The target is the F5/8 type C domain-containing protein from Stentor coeruleus.

Target sequence: MYLPKKCLAIGNTCVNNYYYQVKSFDVKPWPPDRGKNITIDMGGVFHQSVTVADIGIGQSINNQSWKYSTVTVNQAFSNGESHTFSTAIPAGSDPGSYYIQYSLKGLSDIFIACWSFEYQLS

Starting minibinder sequence: VSEEELERLIMNKLQYRMFELQQRAHQQGNKKARRILREYQEAMDENDYKLSPKEYEKYIKLLEKALSQ

Computed backbone of the complex, before any changes:
């Protein structure tokens, strides 16, 4: 029997699964509505005990302007713990191609997780 | 520092570099770099999202060359 690779709704990982293995990645509404918020829900399992300091959110439109924001977390997680990170951001006001990177950063700039996805606004 | 800890430190640095190169590939709209990133994603999928430092260095070098045009 063929088993599909993980059926994540959109996007792709951008780092190894040393610290956190993404099990689900949902963006709602999908497709996004121009001028409205989207909610990003990244669910997964920690493979190491680690403190998540920040969620990093990188955004660009039409392969231009890189915008970066952060959400403070400052929470320790245990090896084997499951957790879903949830963040609301504006989808964007202008028509075009959007590229989003959603990352988890630890203490001392440890790169814990990274997920990227794309969408169009018309 | 154990060999395992050293590898994790090296990997953290390589992952930040890869992260930066992904941003640049997208920002430039670089078609060759995007093709290399697709190959990187396929390699990640085939290796259960655990690439070695050597594999990361391979893709980093390919991306650096593609983006330096």
């Amino acid at each position: 029997m063929y088993l599909p690779k993980k059926c994540l709704a959109i996007g792709n990982t951008c780092v190894n699964n040393y610290y956190y293995q993404v099990k689900s990645f949902d963006v709602k509404p999908w497709p996004p509505d121009r001028g409205k918020n989207i909610t990003i829900d990244m669910g997964g399992v920690f493979h190491q005990s680690v403190t998540v300091a920040d969620i990093g959110i990188g955004q660009s439109i039409n392969n231009q302007s890189w915008k970066y924001s952060t959400v403070t977390v400052n929470q320790a997680f245990s090896n084997g713990e499951s957790h879903t990170f949830s963040t609301a951001i504006p989808a964007g006001s202008d028509p075009g191609s959007y590229y989003i990177q959603y990352s988890l950063k630890g203490l001392s700039d440890i790169f814990i997780a990274c997920w990227s996805f794309e969408y169009q606004l018309s | 520092v154990s060999e395992e800890e050293l590898e994790r430190l090296i990997m953290n640095k390589l992952q930040y570099r890869m992260f930066e190169l992904q941003q640049r590939a997208h920002q430039q709209g670089n078609k060759k770099a995007r093709r290399i990133l697709r190959e990187y994603q396929e390699a990640m999928d085939e290796n259960d999202y655990k690439l070695s430092p050597k594999e990361y260095e391979k893709y980093i070098k390919l991306l650096e060359k593609a983006l330096s045009q």

All structures and outcomes here were computed, and none was measured in a laboratory.

## Step 1: Positions 23 and 26

The edits were Q23->S/H26->T, both in the binder's first helix. Q23 had rested against target W66 and hydrogen-bonded to Q101, while H26 had bonded to target N63 and leaned on Y99.

The pair was a predicted loss, and the starting design remained the running best. The complex could not be modelled with confidence, so the new contacts were unknown. Serine and threonine may have been too short to reach the old partners, though neither edit was tested alone.

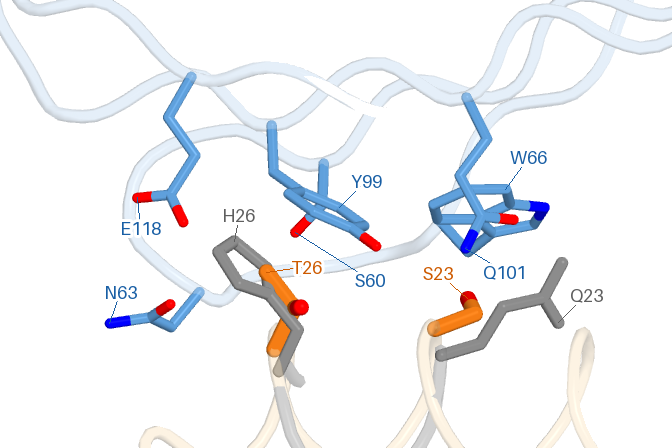
Q23->S/H26->T near target N63, W66, Y99 and Q101, with old side chains in gray, new ones in orange and target residues in blue. Each close-up shows one of several predicted models, with close polar atoms joined by dashes; the description keeps to bonds found in a majority of the models.

## Step 2: Positions 16 and 26

Next came Y16->L/H26->E. Binder Y16, also in the first helix, had lain against target K105, D109 and F111 and bonded to the D109 backbone. H26 had engaged target N63 and Y99.

This variant was a far poorer predicted binder and was dropped. No reliable placement on the target emerged. Leucine removed a ring that could also hydrogen-bond, and glutamate probably brought negative charge close to target E118. Either could have done the damage.

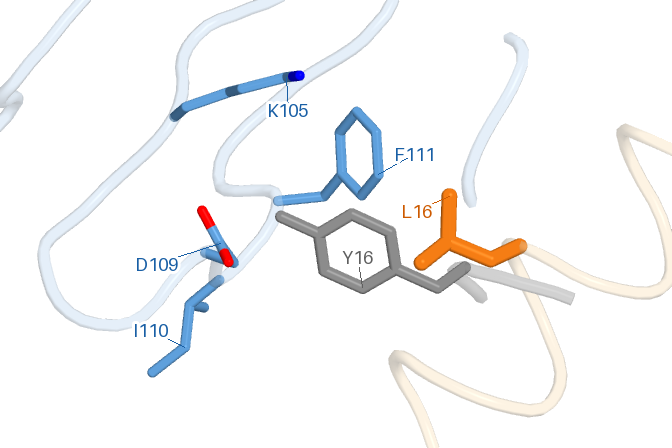
Y16->L beside target K105, D109, I110 and F111.

## Step 3: Positions 15 and 26

Q15->N/H26->R again edited the first helix. Binder Q15 had touched target V15 and bonded to the N16 backbone, while H26 had met target N63 and Y99.

The result was a large predicted gain, and both edits entered the running best. N15 kept the old contacts and added target F111, through both packing and a backbone hydrogen bond. R26 retained target N63 and Y99 and took over a salt bridge to E118 from binder R34. Binder E7 also reached target Y18, and binder R8 bonded to target Y19 and Q48.

The shorter amide seemed well sized to link two stretches of target backbone, and arginine offered reach and a charge complementary to E118. The credit could not be divided between them.

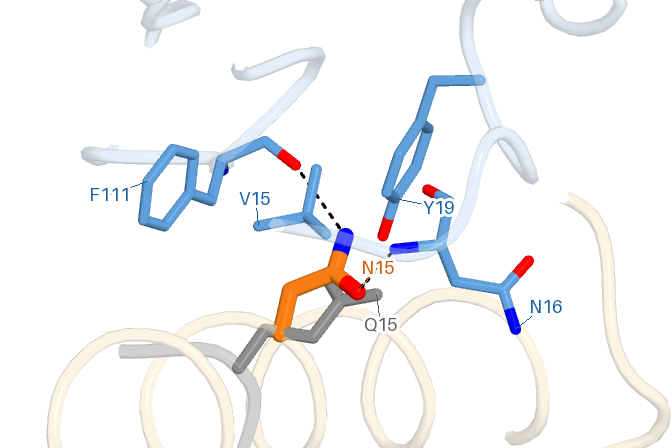
Q15->N among target V15, N16, Y19 and F111.

## Step 4: Position 49

Y49->Q changed the loop between the binder's second and third helices. The tyrosine had contacted target L8, T13, N17 and W115, with a backbone-to-backbone hydrogen bond to N17.

Glutamine made a better predicted binder and was carried forward. It gave up target L8 and W115, kept T13 and N17, and settled against Q21 and V22, adding hydrogen bonds to N17 and the V22 backbone. A flexible amide apparently suited these polar groups better than a bulky ring did. Elsewhere, binder Q22 bonded to the target C14 backbone, and binder N15 and F19 gained packing against target N16 and V15, respectively. The contacts that E7 and R8 had gained in step 3 lapsed.

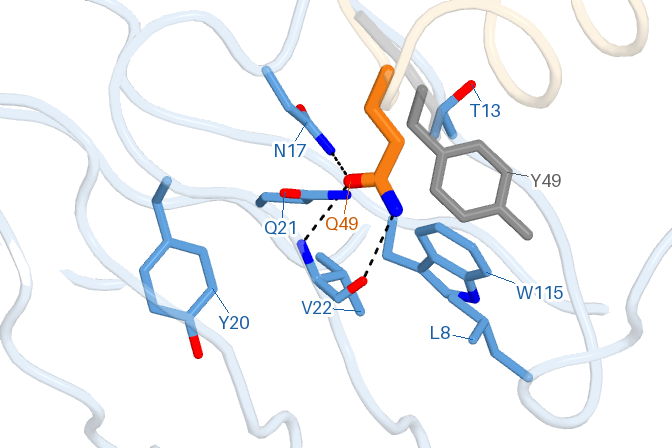
Y49->Q with target L8, T13, N17, Q21, V22 and W115.

## Step 5: Position 53

P53->V replaced a proline in the binder's third helix that had no consistent contact with the target.

Predicted binding was essentially unchanged, and the running best kept proline. Valine made no lasting contact either, which probably explained the indifference.

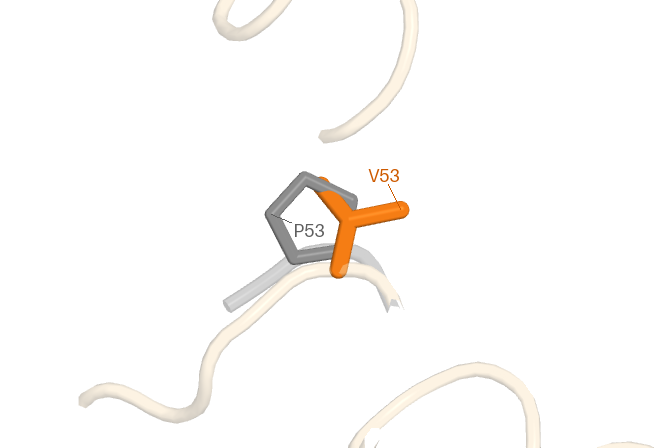
P53->V, with no target residue close enough to be drawn.

## Step 6: Position 27

Q27->A trimmed a side chain in the first helix. Binder Q27 had hydrogen-bonded to target Q64 through its own backbone.

The edit brought neither a predicted gain nor a loss and was not kept. Alanine preserved the bond, as might be expected for an interaction made by the main chain.

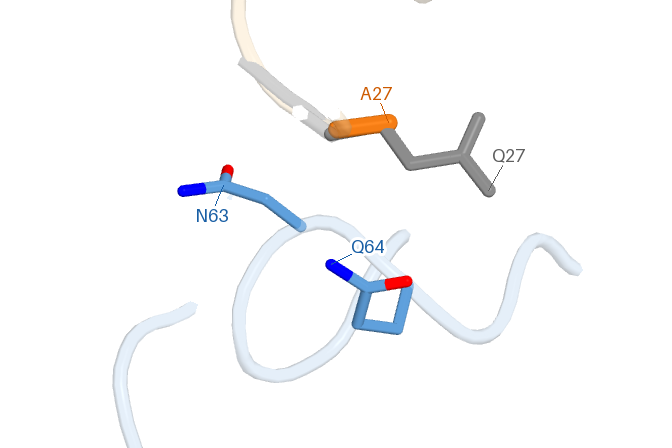
Q27->A next to target N63 and Q64.

## Step 7: Positions 44, 50 and 53

M44->L/K50->V/P53->V spanned the binder's second helix, the following loop and the third helix. M44 had rested on target N16 and K50 on target Y18, while P53 had no regular partner.

Together the edits were expected to enhance affinity, and all three joined the running best. L44 and V50 kept the same partners, and V53 stayed out of contact. Binder E7 and M11 now also touched target Y18. Branched hydrophobic side chains, less flexible than methionine and lysine, may have helped the binder settle around the target's N16–Y18 loop. Since P53->V alone had made no difference, positions 44 and 50 were the likelier contributors.

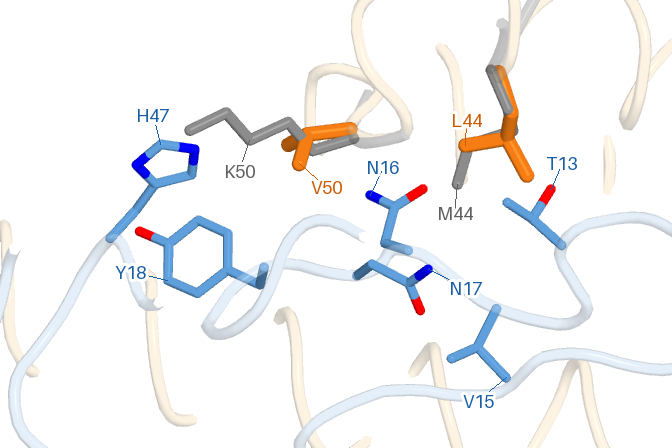
M44->L/K50->V around target T13, V15, N16, N17 and Y18.

## Step 8: Positions 19 and 49

F19->Y/Q49->E altered the first helix and the loop. Binder F19 had nestled among target V15, Q101, F111 and C114. Q49 had touched target T13, N17, Q21 and V22, bonding to N17 and V22.

A large predicted loss followed, and the pair was discarded. Y19 gained a hydrogen bond to target Q101 but lost V15. E49 kept the hydrogen bonds and formed a salt bridge with target K6, but no longer lay against Q21 and V22. Binder L44 shifted from target N16 to T13, and binder E7 left target Y18.

The new polar contacts may not have repaid the cost of stripping water from a hydroxyl in a largely hydrophobic site, or from a carboxylate held against backbone. The two effects were not separated.

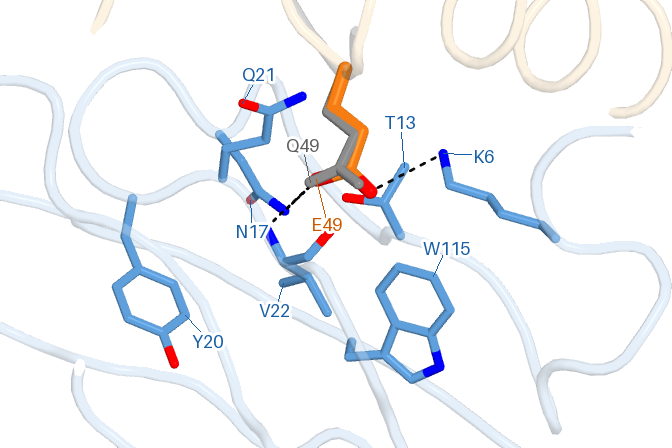
Q49->E with target K6, T13, N17, Q21 and V22.

## Step 9: Position 16

Y16->H put a smaller ring where the binder's tyrosine had touched target D109 and F111 and bonded to the D109 backbone.

The variant was about as good a predicted binder as the running best, which stood. Histidine lost the packing against target D109 but kept the backbone bond and the F111 contact. A ring bearing a hydrogen-bond donor appeared to be enough.

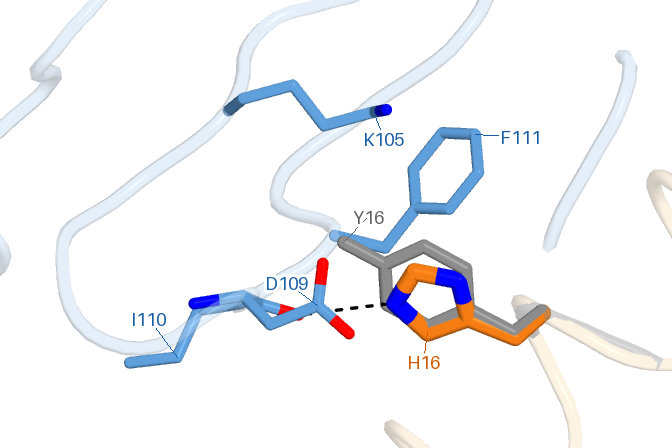
Y16->H beside target K105, D109, I110 and F111.

## Step 10: Position 19

F19->I exchanged the binder ring that had sat among target V15, Q101, F111 and C114 for a branched aliphatic side chain.

No real change in affinity was expected, and phenylalanine stayed. Isoleucine touched only target V15 and F111, and binder E7 lost target Y18. Nonpolar cover for V15 and F111 may have mattered more than aromaticity, consistent with the tyrosine of step 8 having lost V15.

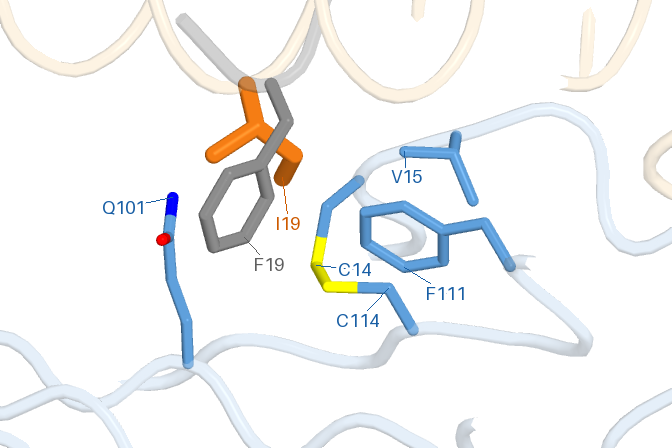
F19->I among target C14, V15, Q101, F111 and C114.

## Step 11: Position 27

Q27->A was tried on the newer running best, where binder Q27 leaned on target W66 as well as making its backbone bond to Q64.

Predicted binding held level, and the edit was left out. Alanine kept the bond and lost target W66, suggesting that this extra packing contributed little.

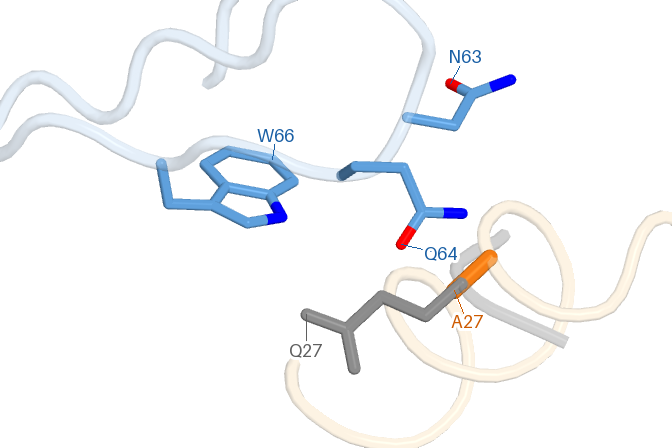
Q27->A near target N63, Q64 and W66.

## Step 12: Positions 23 and 51

The edits were Q23->I/L51->F. Binder Q23 had lain against target W66 and hydrogen-bonded to Y68 and Q101. L51, in the loop, had bonded through its backbone to target N16.

This combination was expected to reduce affinity and was not adopted. I23 still touched target W66 but could not form the side-chain hydrogen bonds, while F51 kept the backbone bond. Binder F19 and Y40 picked up target W66 and C14, respectively, but E7 and M11 lost target Y18, and L44 moved from target N16 to T13. Losing the amide at 23 was a plausible cause, as in step 1, although the bulkier F51 could also have disturbed the fit.

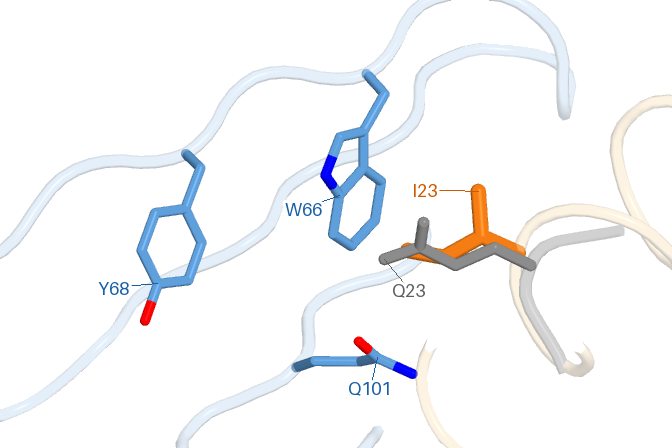
Q23->I facing target W66, Y68 and Q101.

## Step 13: Positions 11 and 50

M11->F/V50->K placed a ring in the first helix and returned lysine to the loop. Binder M11 had touched target N16 and Y18, and V50 had touched Y18.

The design was a poorer predicted binder, so M11 and V50 remained. Both new residues kept the same partners, and only binder E7's contact with target Y18 disappeared, so the contacts explained little. The result agreed with valine having helped in step 7, but crowding by phenylalanine was also possible.

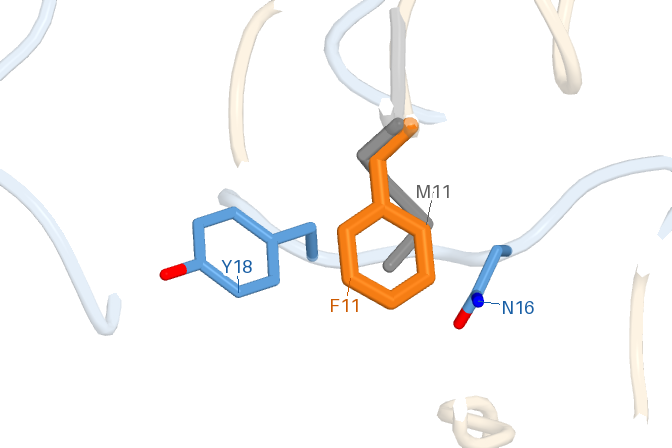
M11->F against target N16 and Y18.

## Step 14: Position 16

Y16->W enlarged the binder ring that had contacted target D109 and F111 and bonded to the D109 backbone.

Expected affinity stayed about the same, and tyrosine was retained. Tryptophan kept the bond and the F111 contact, while trading packing on target D109 for K105. As with histidine, ring size seemed unimportant so long as a donor was available.

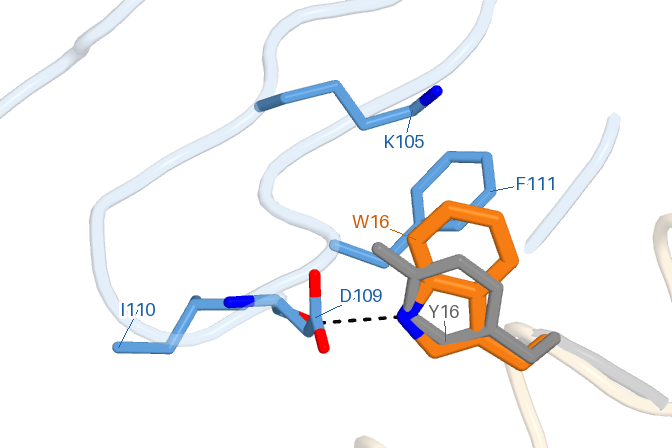
Y16->W beside target K105, D109, I110 and F111.

## Step 15: Positions 27 and 61

In Q27->A/K61->R, the first edit removed the binder glutamine that had engaged target Q64 and W66. The second replaced a third-helix lysine with no persistent target contact.

The prediction showed no appreciable difference, and neither edit was kept. A27 only grazed target N63 and Q64, and R61 found no stable partner. Even the backbone bond at 27 therefore looked dispensable.

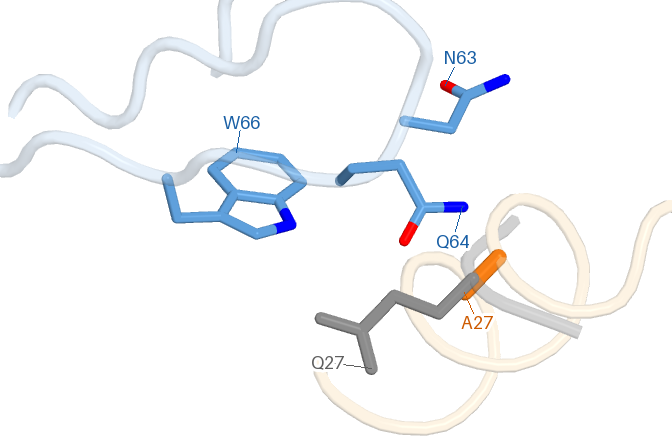
Q27->A alongside target N63, Q64 and W66.

## Step 16: Position 48

D48->K reversed a charge in the binder's loop, where aspartate had only brushed target Q21.

The swap was neutral for predicted binding, and D48 stayed. Lysine made the same glancing contact, so the position was probably too peripheral for its charge to matter.

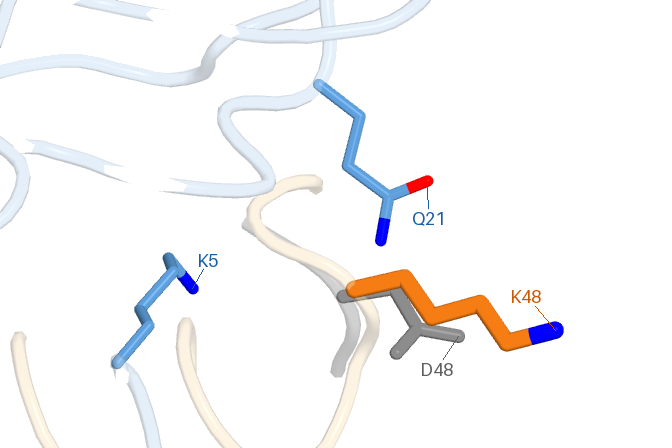
D48->K near target K5 and Q21.

## Step 17: Positions 8 and 27

R8->I/Q27->A edited opposite ends of the first helix's binding face. Binder R8 had rested against target Y18 and Y19, and Q27 had met target Q64 and W66.

The variant roughly matched the running best as a predicted binder and did not replace it. I8 scarcely reached the two tyrosines, A27 merely skimmed target N63, and binder E7 lost target Y18. These contacts at the rim apparently carried little weight.

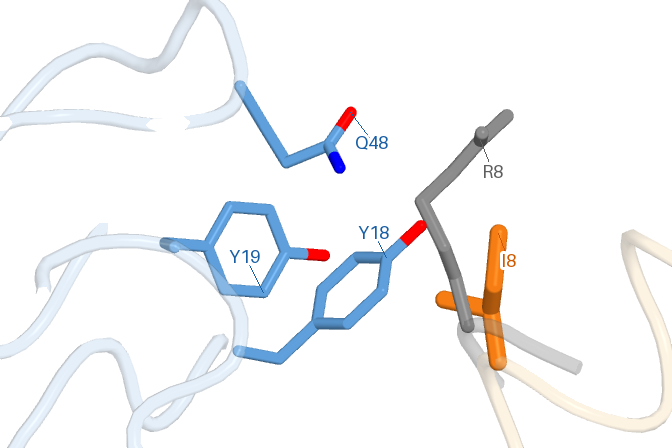
R8->I near target Y18, Y19 and Q48.

## What this target wants

The best design overall came from step 7 and carried Q15->N/H26->R/M44->L/Y49->Q/K50->V/P53->V. It was a far better predicted binder than the start, with a confidently modelled interface.

Final sequence: VSEEELERLIMNKLNYRMFELQQRARQQGNKKARRILREYQEALDENDQVLSVKEYEKYIKLLEKALSQ

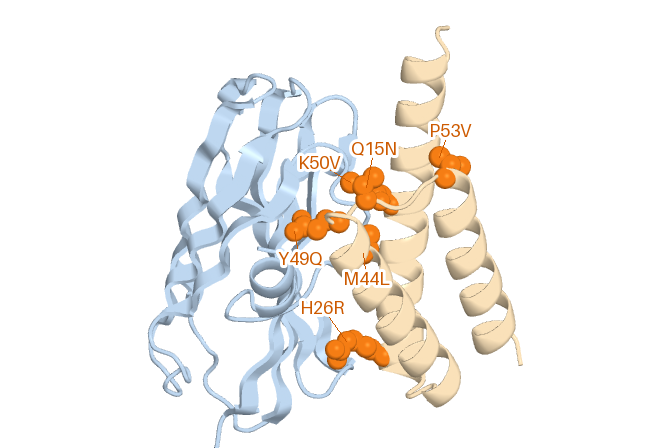
The final complex, with the target in pale blue, the binder in pale orange and side chains that differ from the start as orange spheres.

Along the binder's first helix, the predictions favored asparagine at 15, bridging the target N16 and F111 backbones, and arginine at 26, reaching target N63, Y99 and E118, although these were only tested together. Position 16 accepted any of the tested rings that could donate a hydrogen bond to the target D109 backbone. Position 19 suited a nonpolar side chain against target V15 and F111, and 23 did best with glutamine bonded to target Y68 and Q101.

Around the target's T13–V22 stretch, the predictions favored a neutral amide at binder position 49, the only improvement traced to a single edit, along with branched hydrophobic residues at 44 and 50. Binder N12, Q22 and Y56 also bonded to target backbone but were never varied. Positions 8, 27, 48, 53 and 61 tolerated the changes tried.

The predictions argued against short polar residues at binder positions 23 and 26, leucine at 16 with glutamate at 26, and above all, among the confidently placed variants, tyrosine at 19 with glutamate at 49. They also disfavored isoleucine at 23 with phenylalanine at 51, and phenylalanine at 11 with lysine at 50. Each warning rested on a pair of edits, so none convicted a single residue.